The target is the ethanolamine utilization protein EutQ from Alphaproteobacteria, possibly a single domain of it.

Target sequence (residues cited without a prefix): MTKTTPARVVPFDQLDFAPRFDYGHMAKVTEVIGGGDGSLLGTGFGRFENAEIPWTVKYDEVLLVLEGEVTVRTAEGDLTAAPRDCIWLPNGTELTYIAESALVFYAIQPTNWAEE

Starting antibody Fv (heavy chain H:, light chain L:, each numbered sequentially): VH: QVQLQESGPGLVKPSETLSLTCTVSGGSVSRKLVSWGWIRQPPGKGLEWIGSIFALDTIDYNPSLKSRVTISVDTSKNQFSLKMNSMTAADTAVYYCARSLEPKNPHGLFGEFTAFAYWGQGTLVTVSS VL: QSALTQPPSVSGAPGQRVAISCTGSSANIGKGTAVHWYQQLPRTAPKLLIYGDDKRASGVPDRFSGSQSGTSASLVITGLQPEDEADYFCQSLEPSLKAVVFGTGTKVTVL

Backbone model:
Amino acid sequence: MTKTTPARVVPFDQLDFAPRFDYGHMAKVTEVIGGGDGSLLGTGFGRFENAEIPWTVKYDEVLLVLEGEVTVRTAEGDLTAAPRDCIWLPNGTELTYIAESALVFYAIQPTNWAEE
Amino acid sequence: QVQLQESGPGLVKPSETLSLTCTVSGGSVSRKLVSWGWIRQPPGKGLEWIGSIFALDTIDYNPSLKSRVTISVDTSKNQFSLKMNSMTAADTAVYYCARSLEPKNPHGLFGEFTAFAYWGQGTLVTVSS
Amino acid sequence: QSALTQPPSVSGAPGQRVAISCTGSSANIGKGTAVHWYQQLPRTAPKLLIYGDDKRASGVPDRFSGSQSGTSASLVITGLQPEDEADYFCQSLEPSLKAVVFGTGTKVTVL
């Protein structure tokens, strides 16, 4: 079991955004708090550029839009959010992340969704 | 180290169903951060992706094959399988099973990664009357 | 589905540089999906060579490098060695189809 790290500030300008797997030209992501901190809350930032990324959410997710605009397309319609809006995405939601240029903060629970 | 081995018949008659199994050793088929895929290669030709399963529940198929292909997982046997109906001579190929790289730092927005790092030896399937 | 287009063959003398193009479309590489590369020696399974456009898989020499621009990608082999004679395939995604797409393949011949 990973021990809980102490309370701290995680400075935004020290975070290192990395290309996100197969969608690395569309999205760069950096973690703030996750499993390495002994937490079931996973958080970070995502930067989208000309993104159209299909996914089925495996956890509960909230997105907070900080810059630009994000549309999450679902079977029931499009959810479009501007800066300071939040998007609620429960576990199992089939979606596509769509953004021309955006910065989001994300929170997911649980971070260990892929473990056993 | 993860190792994959295809098994199944080498000869199939036209219109019959192909069933192949990939046995995983040195790792678990239940590993959720990887894709388990089937890829085929007709003799002297290129690679064609057939389909993949991610996180035990997200299955995608090549649209040109989707109507006759099923991929499944048997966690108790540490295997995943391919079933392909209505075989024709055009389906003669070497069939490979494969596993993707496991991405580092998977927590967050999305985790799917389709760079296939581990491959079986391949099994030739001939469709012949 | 649609294949990524590669030249059927390229050749070079030992020590020379060869480049293999991989041409996609706005629906795959041009949409911003990563490109992976595989080496296939005769009568063997493919081996992952480059992933995420430019990252070398474990054990791959630094004479292999990858890049991506626009709708295309390129694999470059410098210091060509006799053991580099093989088939090379690129691969990416077509997100709208949720499909993996391979290139047509390139035979590299060492002269």
């Amino acid at each position: 079991m990973t021990k809980t790290t102490p309370a701290r500030v995680v400075p935004f300008d020290q975070l290192d955004f990395a290309p996100r797997f197969d969608y690395g030209h569309m999205a760069k992501v950096t973690e703030v708090i996750g499993g390495g901190d002994g937490s079931l809350l996973g958080t970070g930032f995502g930067r989208f550029e000309n993104a159209e990324i299909p996914w089925t959410v495996k956890y509960d997710e909230v997105l907070l839009v900080l810059e630009g605009e994000v549309t999450v397309r679902t079977a029931e319609g499009d959810l479009t959010a501007a800066p300071r809006d939040c998007i609620w995405l429960p576990n199992g939601t089939e979606l596509t992340y769509i953004a021309e240029s955006a910065l989001v903060f994300y929170a997911i629970q649980p971070t260990n969704w892929a473990e056993e | 180290q993860v190792q994959l081995q295809e098994s199944g018949p080498g000869l199939v008659k036209p219109s019959e169903t192909l069933s192949l199994t990939c046995t995983v050793s040195g790792g678990s088929v239940s590993r959720k951060l990887v894709s388990w895929g089937w890829i085929r290669q007709p003799p002297g030709k290129g690679l064609e992706w057939i389909g993949s399963i991610f996180a035990l529940d997200t299955i995608d198929y090549n649209p040109s094959l989707k109507s006759r292909v099923t991929i499944s997982v048997d966690t108790s046997k540490n295997q995943f399988s391919l079933k392909m109906n209505s075989m024709t001579a055009a389906d003669t190929a070497v069939y490979y099973c494969a596993r993707s790289l496991e991405p580092k730092n998977p927590h967050g927005l999305f985790g799917e990664f389709t760079a296939f790092a581990y491959w079986g030896q391949g099994t030739l399937v001939t469709v012949s009357s | 589905q649609s294949a990524l287009t590669q030249p059927p063959s390229v050749s070079g003398a030992p020590g020379q540089r060869v480049a293999i193009s991989c041409t996609g479309s706005s629906a795959n590489i041009g949409k911003g999906t990563a490109v992976h590369w595989y080496q296939q020696l005769p009568r063997t399974a493919p081996k992952l060579l480059i992933y995420g456009d430019d990252k070398r898989a474990s054990g791959v020499p630094d004479r292999f490098s990858g890049s991506q621009s626009g709708t295309s990608a390129s694999l470059v082999i410098t210091g060509l060695q006799p053991e580099d004679e093989a088939d090379y395939f690129c691969q990416s995604l077509e997100p709208s189809l949720k499909a993996v797409v391979f290139g047509t393949g390139t035979k590299v011949t060492v002269l």

All structures and effects described here come from computational prediction and may differ from what real molecules do.

The first design carries H:Phe110Trp in CDR-H3, and predicted binding is unchanged. The phenylalanine lies among the target's Arg20, Tyr23, Ala27, Ile53, Trp55 and Tyr97. The larger indole keeps Tyr97 but otherwise settles against a different set, including Val29, Phe48, Leu63 and Tyr106, and hydrogen bonds to Glu61 and Tyr97. Meanwhile, backbone hydrogen bonds from the loop to Arg20 disappear. Gains and losses seem to cancel, and the starting antibody remains the current lead.

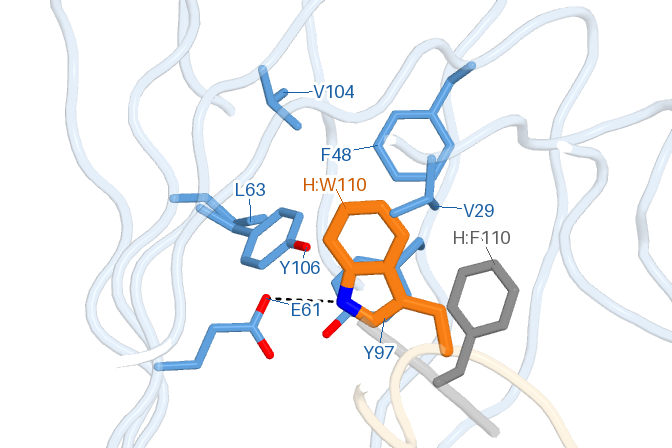
H:Phe110Trp with Val29, Phe48, Glu61, Leu63, Tyr97 and Tyr106, showing the old side chain in gray, the new one in orange and target residues in blue. The close-ups each come from a single predicted structure, whose polar contacts are dashed; the discussion ignores those that don't recur across predictions.

Combining H:Phe113Gln in CDR-H3 with L:Thr33Trp in CDR-L1 is predicted to diminish binding greatly. Glutamine only grazes Phe21, against which the phenylalanine rested. The tryptophan extends the threonine's contact with Tyr23 to Asp22 and Met26, but H:Leu109 loses its backbone hydrogen bonds to Trp55 and Tyr59. Either lost aromatic packing or added bulk could be responsible, and neither mutation is kept.

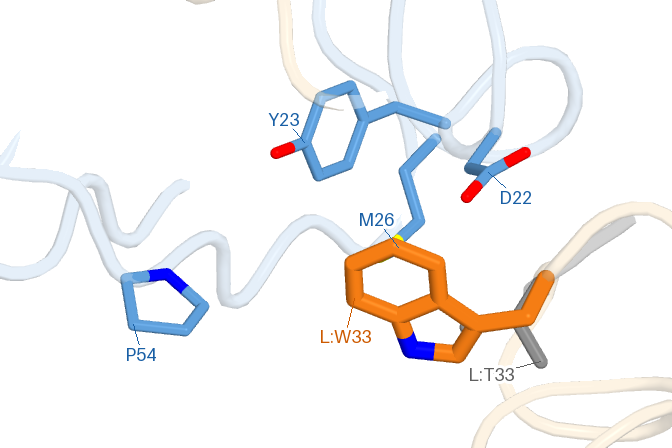
L:Thr33Trp with Asp22, Tyr23, Met26 and Pro54.

With L:Thr33His alone, predicted binding is reduced. Histidine retains Tyr23 and reaches Met26, yet L:Pro95 comes away from Tyr23 and H:Thr114 no longer packs against Asp22. A ring here may displace neighbors that fit well around the small threonine, which stays.

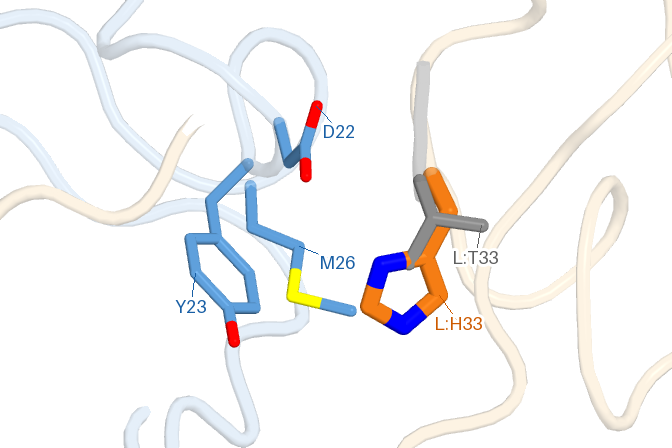
L:Thr33His with Asp22, Tyr23 and Met26.

The CDR-H3 pair H:Glu112Asp and H:Phe113Ile is predicted to be neutral. The glutamate made only marginal contacts, whereas the shorter aspartate lies against Trp55 but has its negative charge near that of Asp22. Isoleucine largely gives up the packing on Phe21. The Trp55 contact may offset these drawbacks, and the current lead stands.

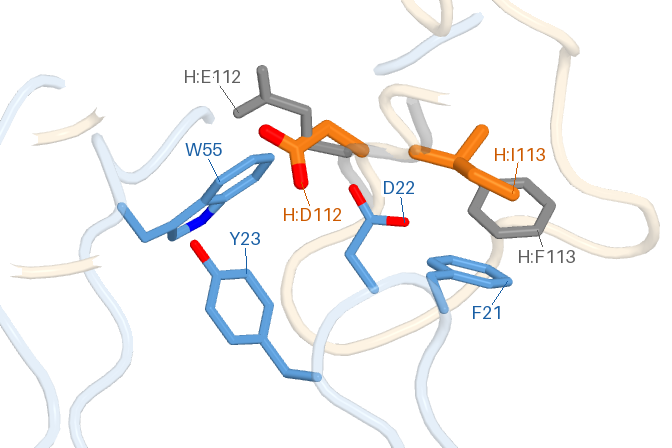
H:Glu112Asp and H:Phe113Ile with Phe21, Asp22, Tyr23 and Trp55.

L:Lys31Leu, in CDR-L1, is disfavored by the calculation. Lysine does two jobs here: its aliphatic stem lies along Met26 and Glu52, and its amino group forms a salt bridge with Glu52. Leucine preserves only the Met26 contact. The missing charge pair is the likely cost, and lysine is retained.

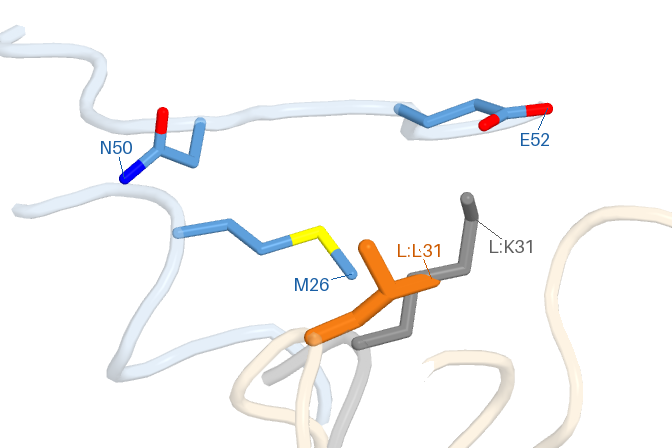
L:Lys31Leu with Met26, Asn50 and Glu52.

A design with H:Leu109Asp in CDR-H3 and L:Gly32Asn in CDR-L1 is predicted to be strongly deleterious. The leucine packs against Tyr106 while its backbone hydrogen bonds to Trp55 and Tyr59. Aspartate loses all of this and merely brushes Arg20. In the light chain, asparagine touches His25 but lacks the glycine's main-chain hydrogen bond to it. A carboxylate is costly to bury among aromatic rings, and glycine allows backbone shapes that other residues resist, so either mutation could contribute. Both are discarded.

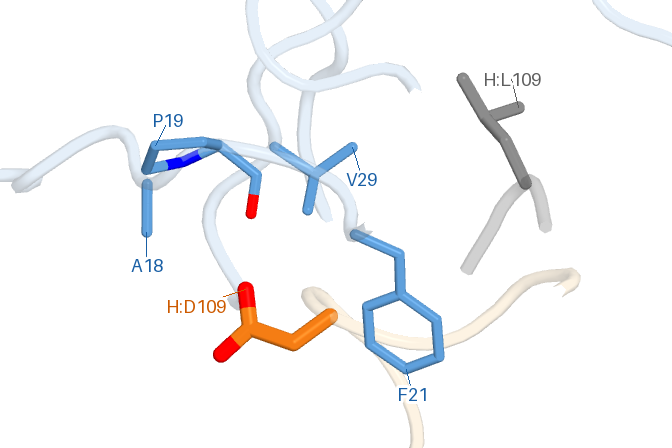
H:Leu109Asp, with the old binder superimposed on the new pose, alongside Ala18, Pro19, Phe21 and Val29.

H:Asn105Lys, in CDR-H3, leaves predicted binding essentially unchanged. Both residues hydrogen bond to Arg20 through the backbone, which needs no particular side chain, and the added charge finds no partner. Asparagine stays.

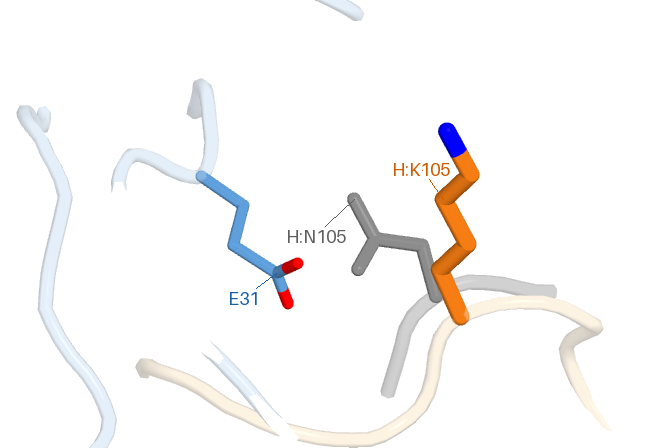
H:Asn105Lys with Glu31.

H:Gly111Asn, also in CDR-H3, is predicted to boost binding. Where glycine scarcely reached Phe21 and Trp55, asparagine hydrogen bonds to Arg20 and packs against Phe21 and Trp113. The preceding stretch of loop adjusts, with H:Pro106 and H:His107 exchanging bonds to Arg20 and Thr111 for contacts with Trp113, Gly34 and Gly35. A side chain here probably fills unused space and limits the loop's flexibility. This design becomes the current lead.

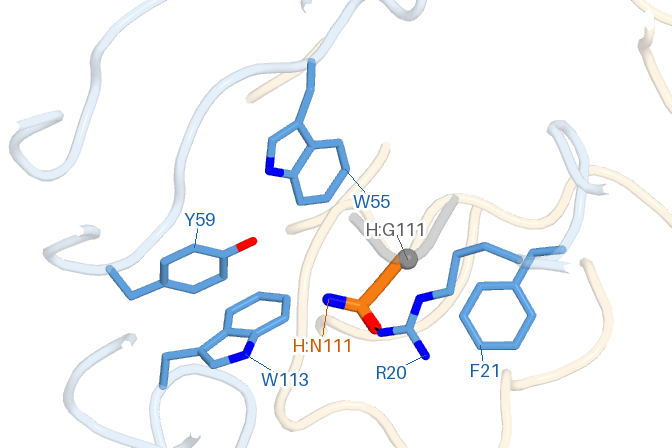
H:Gly111Asn with Arg20, Phe21, Trp55, Tyr59 and Trp113.

On this background, L:Thr33Tyr sharply reduces predicted binding. Tyrosine keeps Tyr23, adds Met26 and hydrogen bonds to the backbone of Glu52, which looks attractive in isolation. As with histidine, however, L:Pro95 loses Tyr23. Crowding is a plausible cause, although the contacts alone do not account for so large a drop. The mutation is set aside.

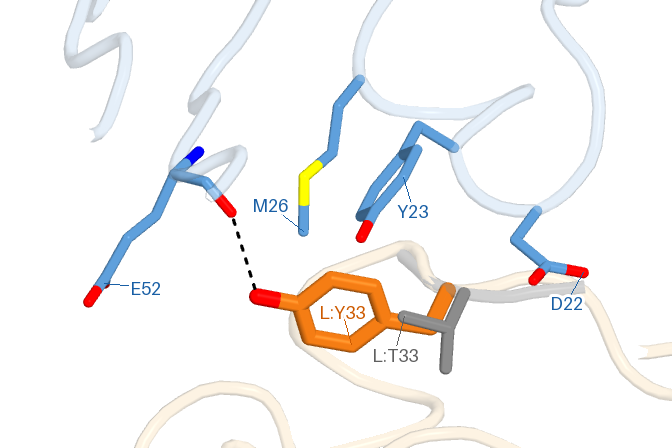
L:Thr33Tyr with Asp22, Tyr23, Met26 and Glu52.

When H:Glu112Gln and H:Phe113Ile are introduced together, predicted binding is improved. Glutamine, like glutamate, only skims Phe21, Asp22 and Trp55, and isoleucine now maintains the packing on Phe21. Elsewhere, H:Lys32 and H:Ala55 gain contact with Trp113, while H:Pro106 loses its bond to that residue. Removing a negative charge near Asp22 may help, which would fit the neutral result of the earlier aspartate pair. That pair had a different background, though, so neither mutation can be credited alone. Both enter the current lead.

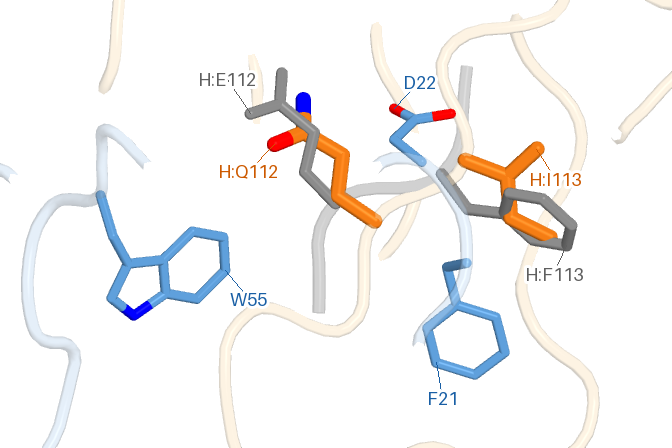
H:Glu112Gln and H:Phe113Ile with Phe21, Asp22 and Trp55.

L:Thr33Tyr, applied to this updated lead, is heavily disfavored by the calculation. The threonine here has only glancing contact with Asp22 and Met26, while tyrosine again engages Tyr23, Met26 and the Glu52 backbone. Around it, L:Lys31 loses Met26, L:Leu93 loses Tyr23 and L:Lys98 loses Pro54. Threonine is kept, and its value seems to lie in leaving room for the other light-chain residues to reach the target.

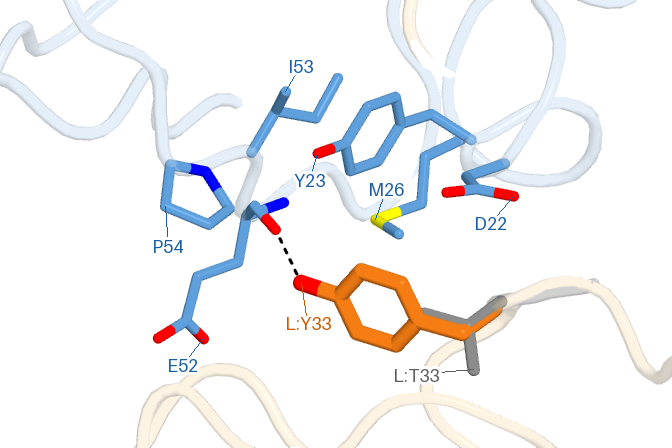
L:Thr33Tyr with Asp22, Tyr23, Met26, Glu52, Ile53 and Pro54.

Repeating H:Asn105Lys in the current lead is predicted to be neutral. The asparagine is now barely within reach of Phe21, and lysine does little more, grazing Arg20 and Phe21. With neither side chain engaged, the position appears tolerant, and the lead is unaltered.

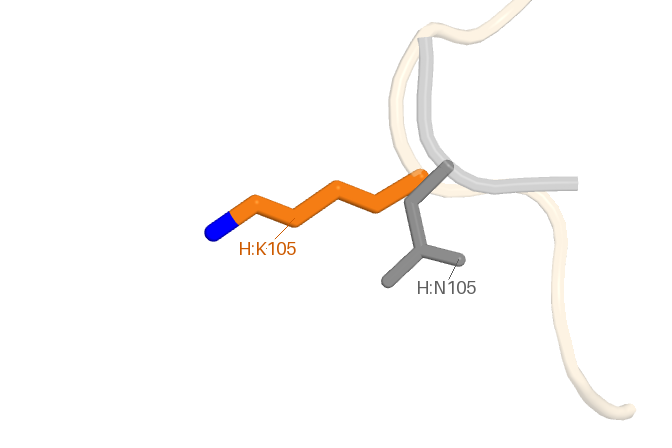
H:Asn105Lys, with no target residue near enough to be drawn.

H:Asn111Pro is predicted to be beneficial. In the current lead the asparagine rests on Phe21, whereas proline packs against Trp55. H:Asn105, H:Pro106 and H:His107 regain hydrogen bonds to Arg20, Trp113 and Gly35, respectively, although H:Lys32 and H:Ala55 let go of Trp113. Proline rings sit well against aromatic faces and restrict the backbone. The progression from glycine through asparagine to proline suggests that this part of the loop gains from both packing and restraint. Proline is carried forward.

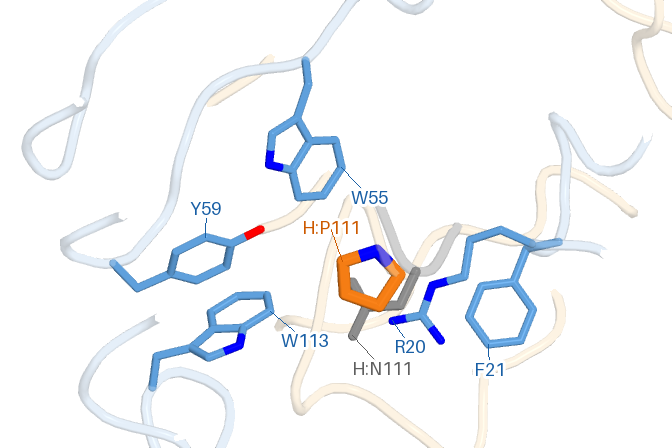
H:Asn111Pro with Arg20, Phe21, Trp55, Tyr59 and Trp113.

For L:Lys98Leu in CDR-L3, predicted binding is about the same. Either side chain lies against Pro54, and the loss of contact between L:Leu93 and Tyr23 has no evident cost. This lysine has no salt bridge to lose, so its aliphatic portion is probably all that the contact requires. The mutation is not adopted.

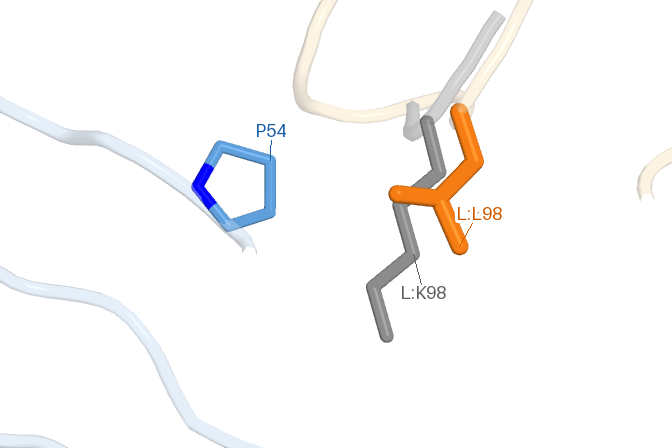
L:Lys98Leu with Pro54.

L:Lys31Phe is predicted to diminish binding. The ring covers both Met26 and Glu52 but cannot form the salt bridge, and the main-chain hydrogen bond between L:Gly32 and His25 is lost along with light-chain packing on Tyr23 and Pro54. Taken with the leucine result, this suggests that hydrophobic contact cannot replace a positive charge here. Lysine remains.

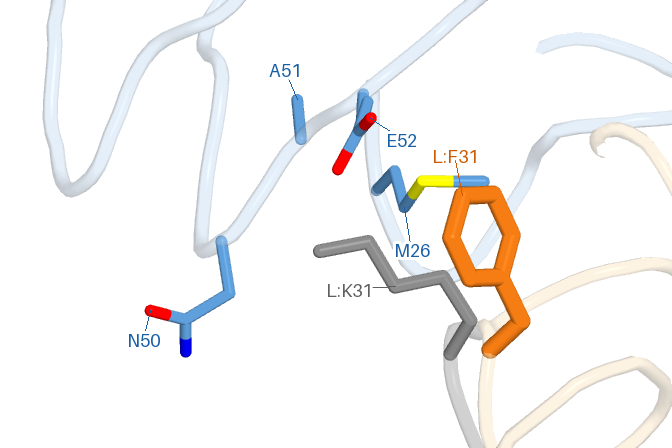
L:Lys31Phe with Met26, Asn50, Ala51 and Glu52.

Pairing the reversion H:Ile113Phe with L:Lys31Arg leaves predicted binding unchanged. Phenylalanine packs against Phe21, as isoleucine did, and also against Asp22. Arginine preserves the Met26 contact and the Glu52 salt bridge, and adds hydrogen bonds to the backbone of Asn50 and Ala51. In CDR-H3, however, bonds to Trp113 and Gly35 are lost. Both mutations conserve the chemistry of their sites and appear tolerated, though opposing effects cannot be excluded. The current lead is retained.

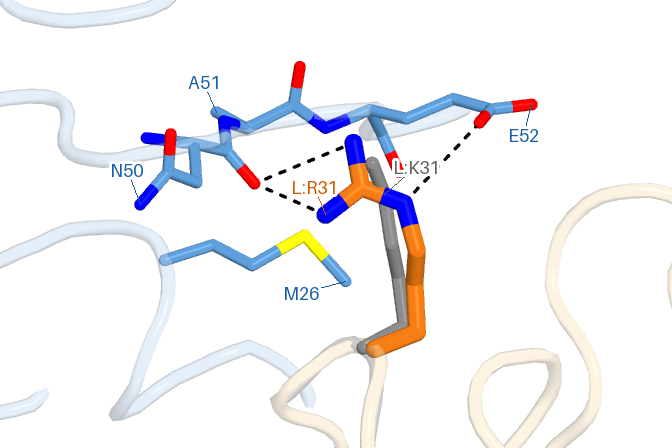
L:Lys31Arg with Met26, Asn50, Ala51 and Glu52.

The best design overall differs from the starting antibody by H:Gly111Pro, H:Glu112Gln and H:Phe113Ile, all in CDR-H3. Its predicted binding is greatly improved over the start, and its interface is modelled with confidence.

Final sequence: VH: QVQLQESGPGLVKPSETLSLTCTVSGGSVSRKLVSWGWIRQPPGKGLEWIGSIFALDTIDYNPSLKSRVTISVDTSKNQFSLKMNSMTAADTAVYYCARSLEPKNPHGLFPQITAFAYWGQGTLVTVSS VL: QSALTQPPSVSGAPGQRVAISCTGSSANIGKGTAVHWYQQLPRTAPKLLIYGDDKRASGVPDRFSGSQSGTSASLVITGLQPEDEADYFCQSLEPSLKAVVFGTGTKVTVL

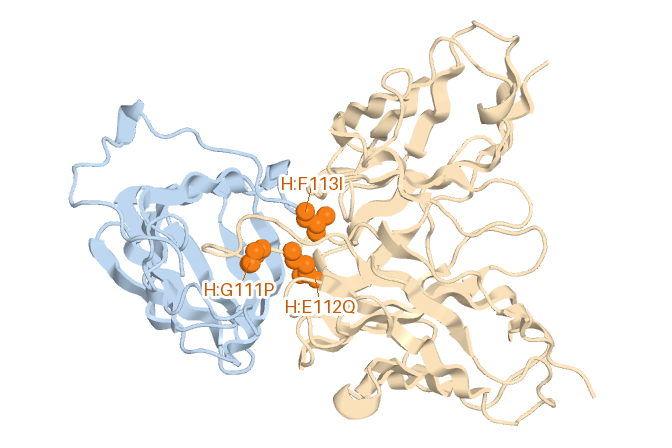
The complete final complex, with the target in pale blue, the binder in pale orange and side chains that differ from the start as orange spheres.

Against EutQ, the predictions favor a CDR-H3 that brings hydrophobic side chains to the target's aromatic residues. H:Leu109 meets Tyr106, and H:Phe110 sits among Phe48, Ile53, Trp55 and Tyr97, at a site that also accepts tryptophan. Proline is the preferred residue of those tried at H:111, against Trp55. It is followed by an uncharged glutamine at H:112 and by isoleucine or phenylalanine at H:113, against Phe21. In the light chain, the calculation favors a positive charge at L:31 facing Glu52 and a small residue such as threonine at L:33, while H:105 and L:98 tolerate the substitutions tried.

The modelled interface also includes polar anchors that were not varied: H:Asp57 and H:Thr58 with Lys58, H:Thr114 and L:His36 with Asp22, and L:Asp53 and L:Gln68 with His25. The predictions argue most clearly against aromatic rings at L:33 and hydrophobic replacements at L:31, even when the new side chain makes good contacts of its own. Aspartate at H:109, asparagine at L:32 and glutamine at H:113 also call for caution, although each was examined only alongside another mutation.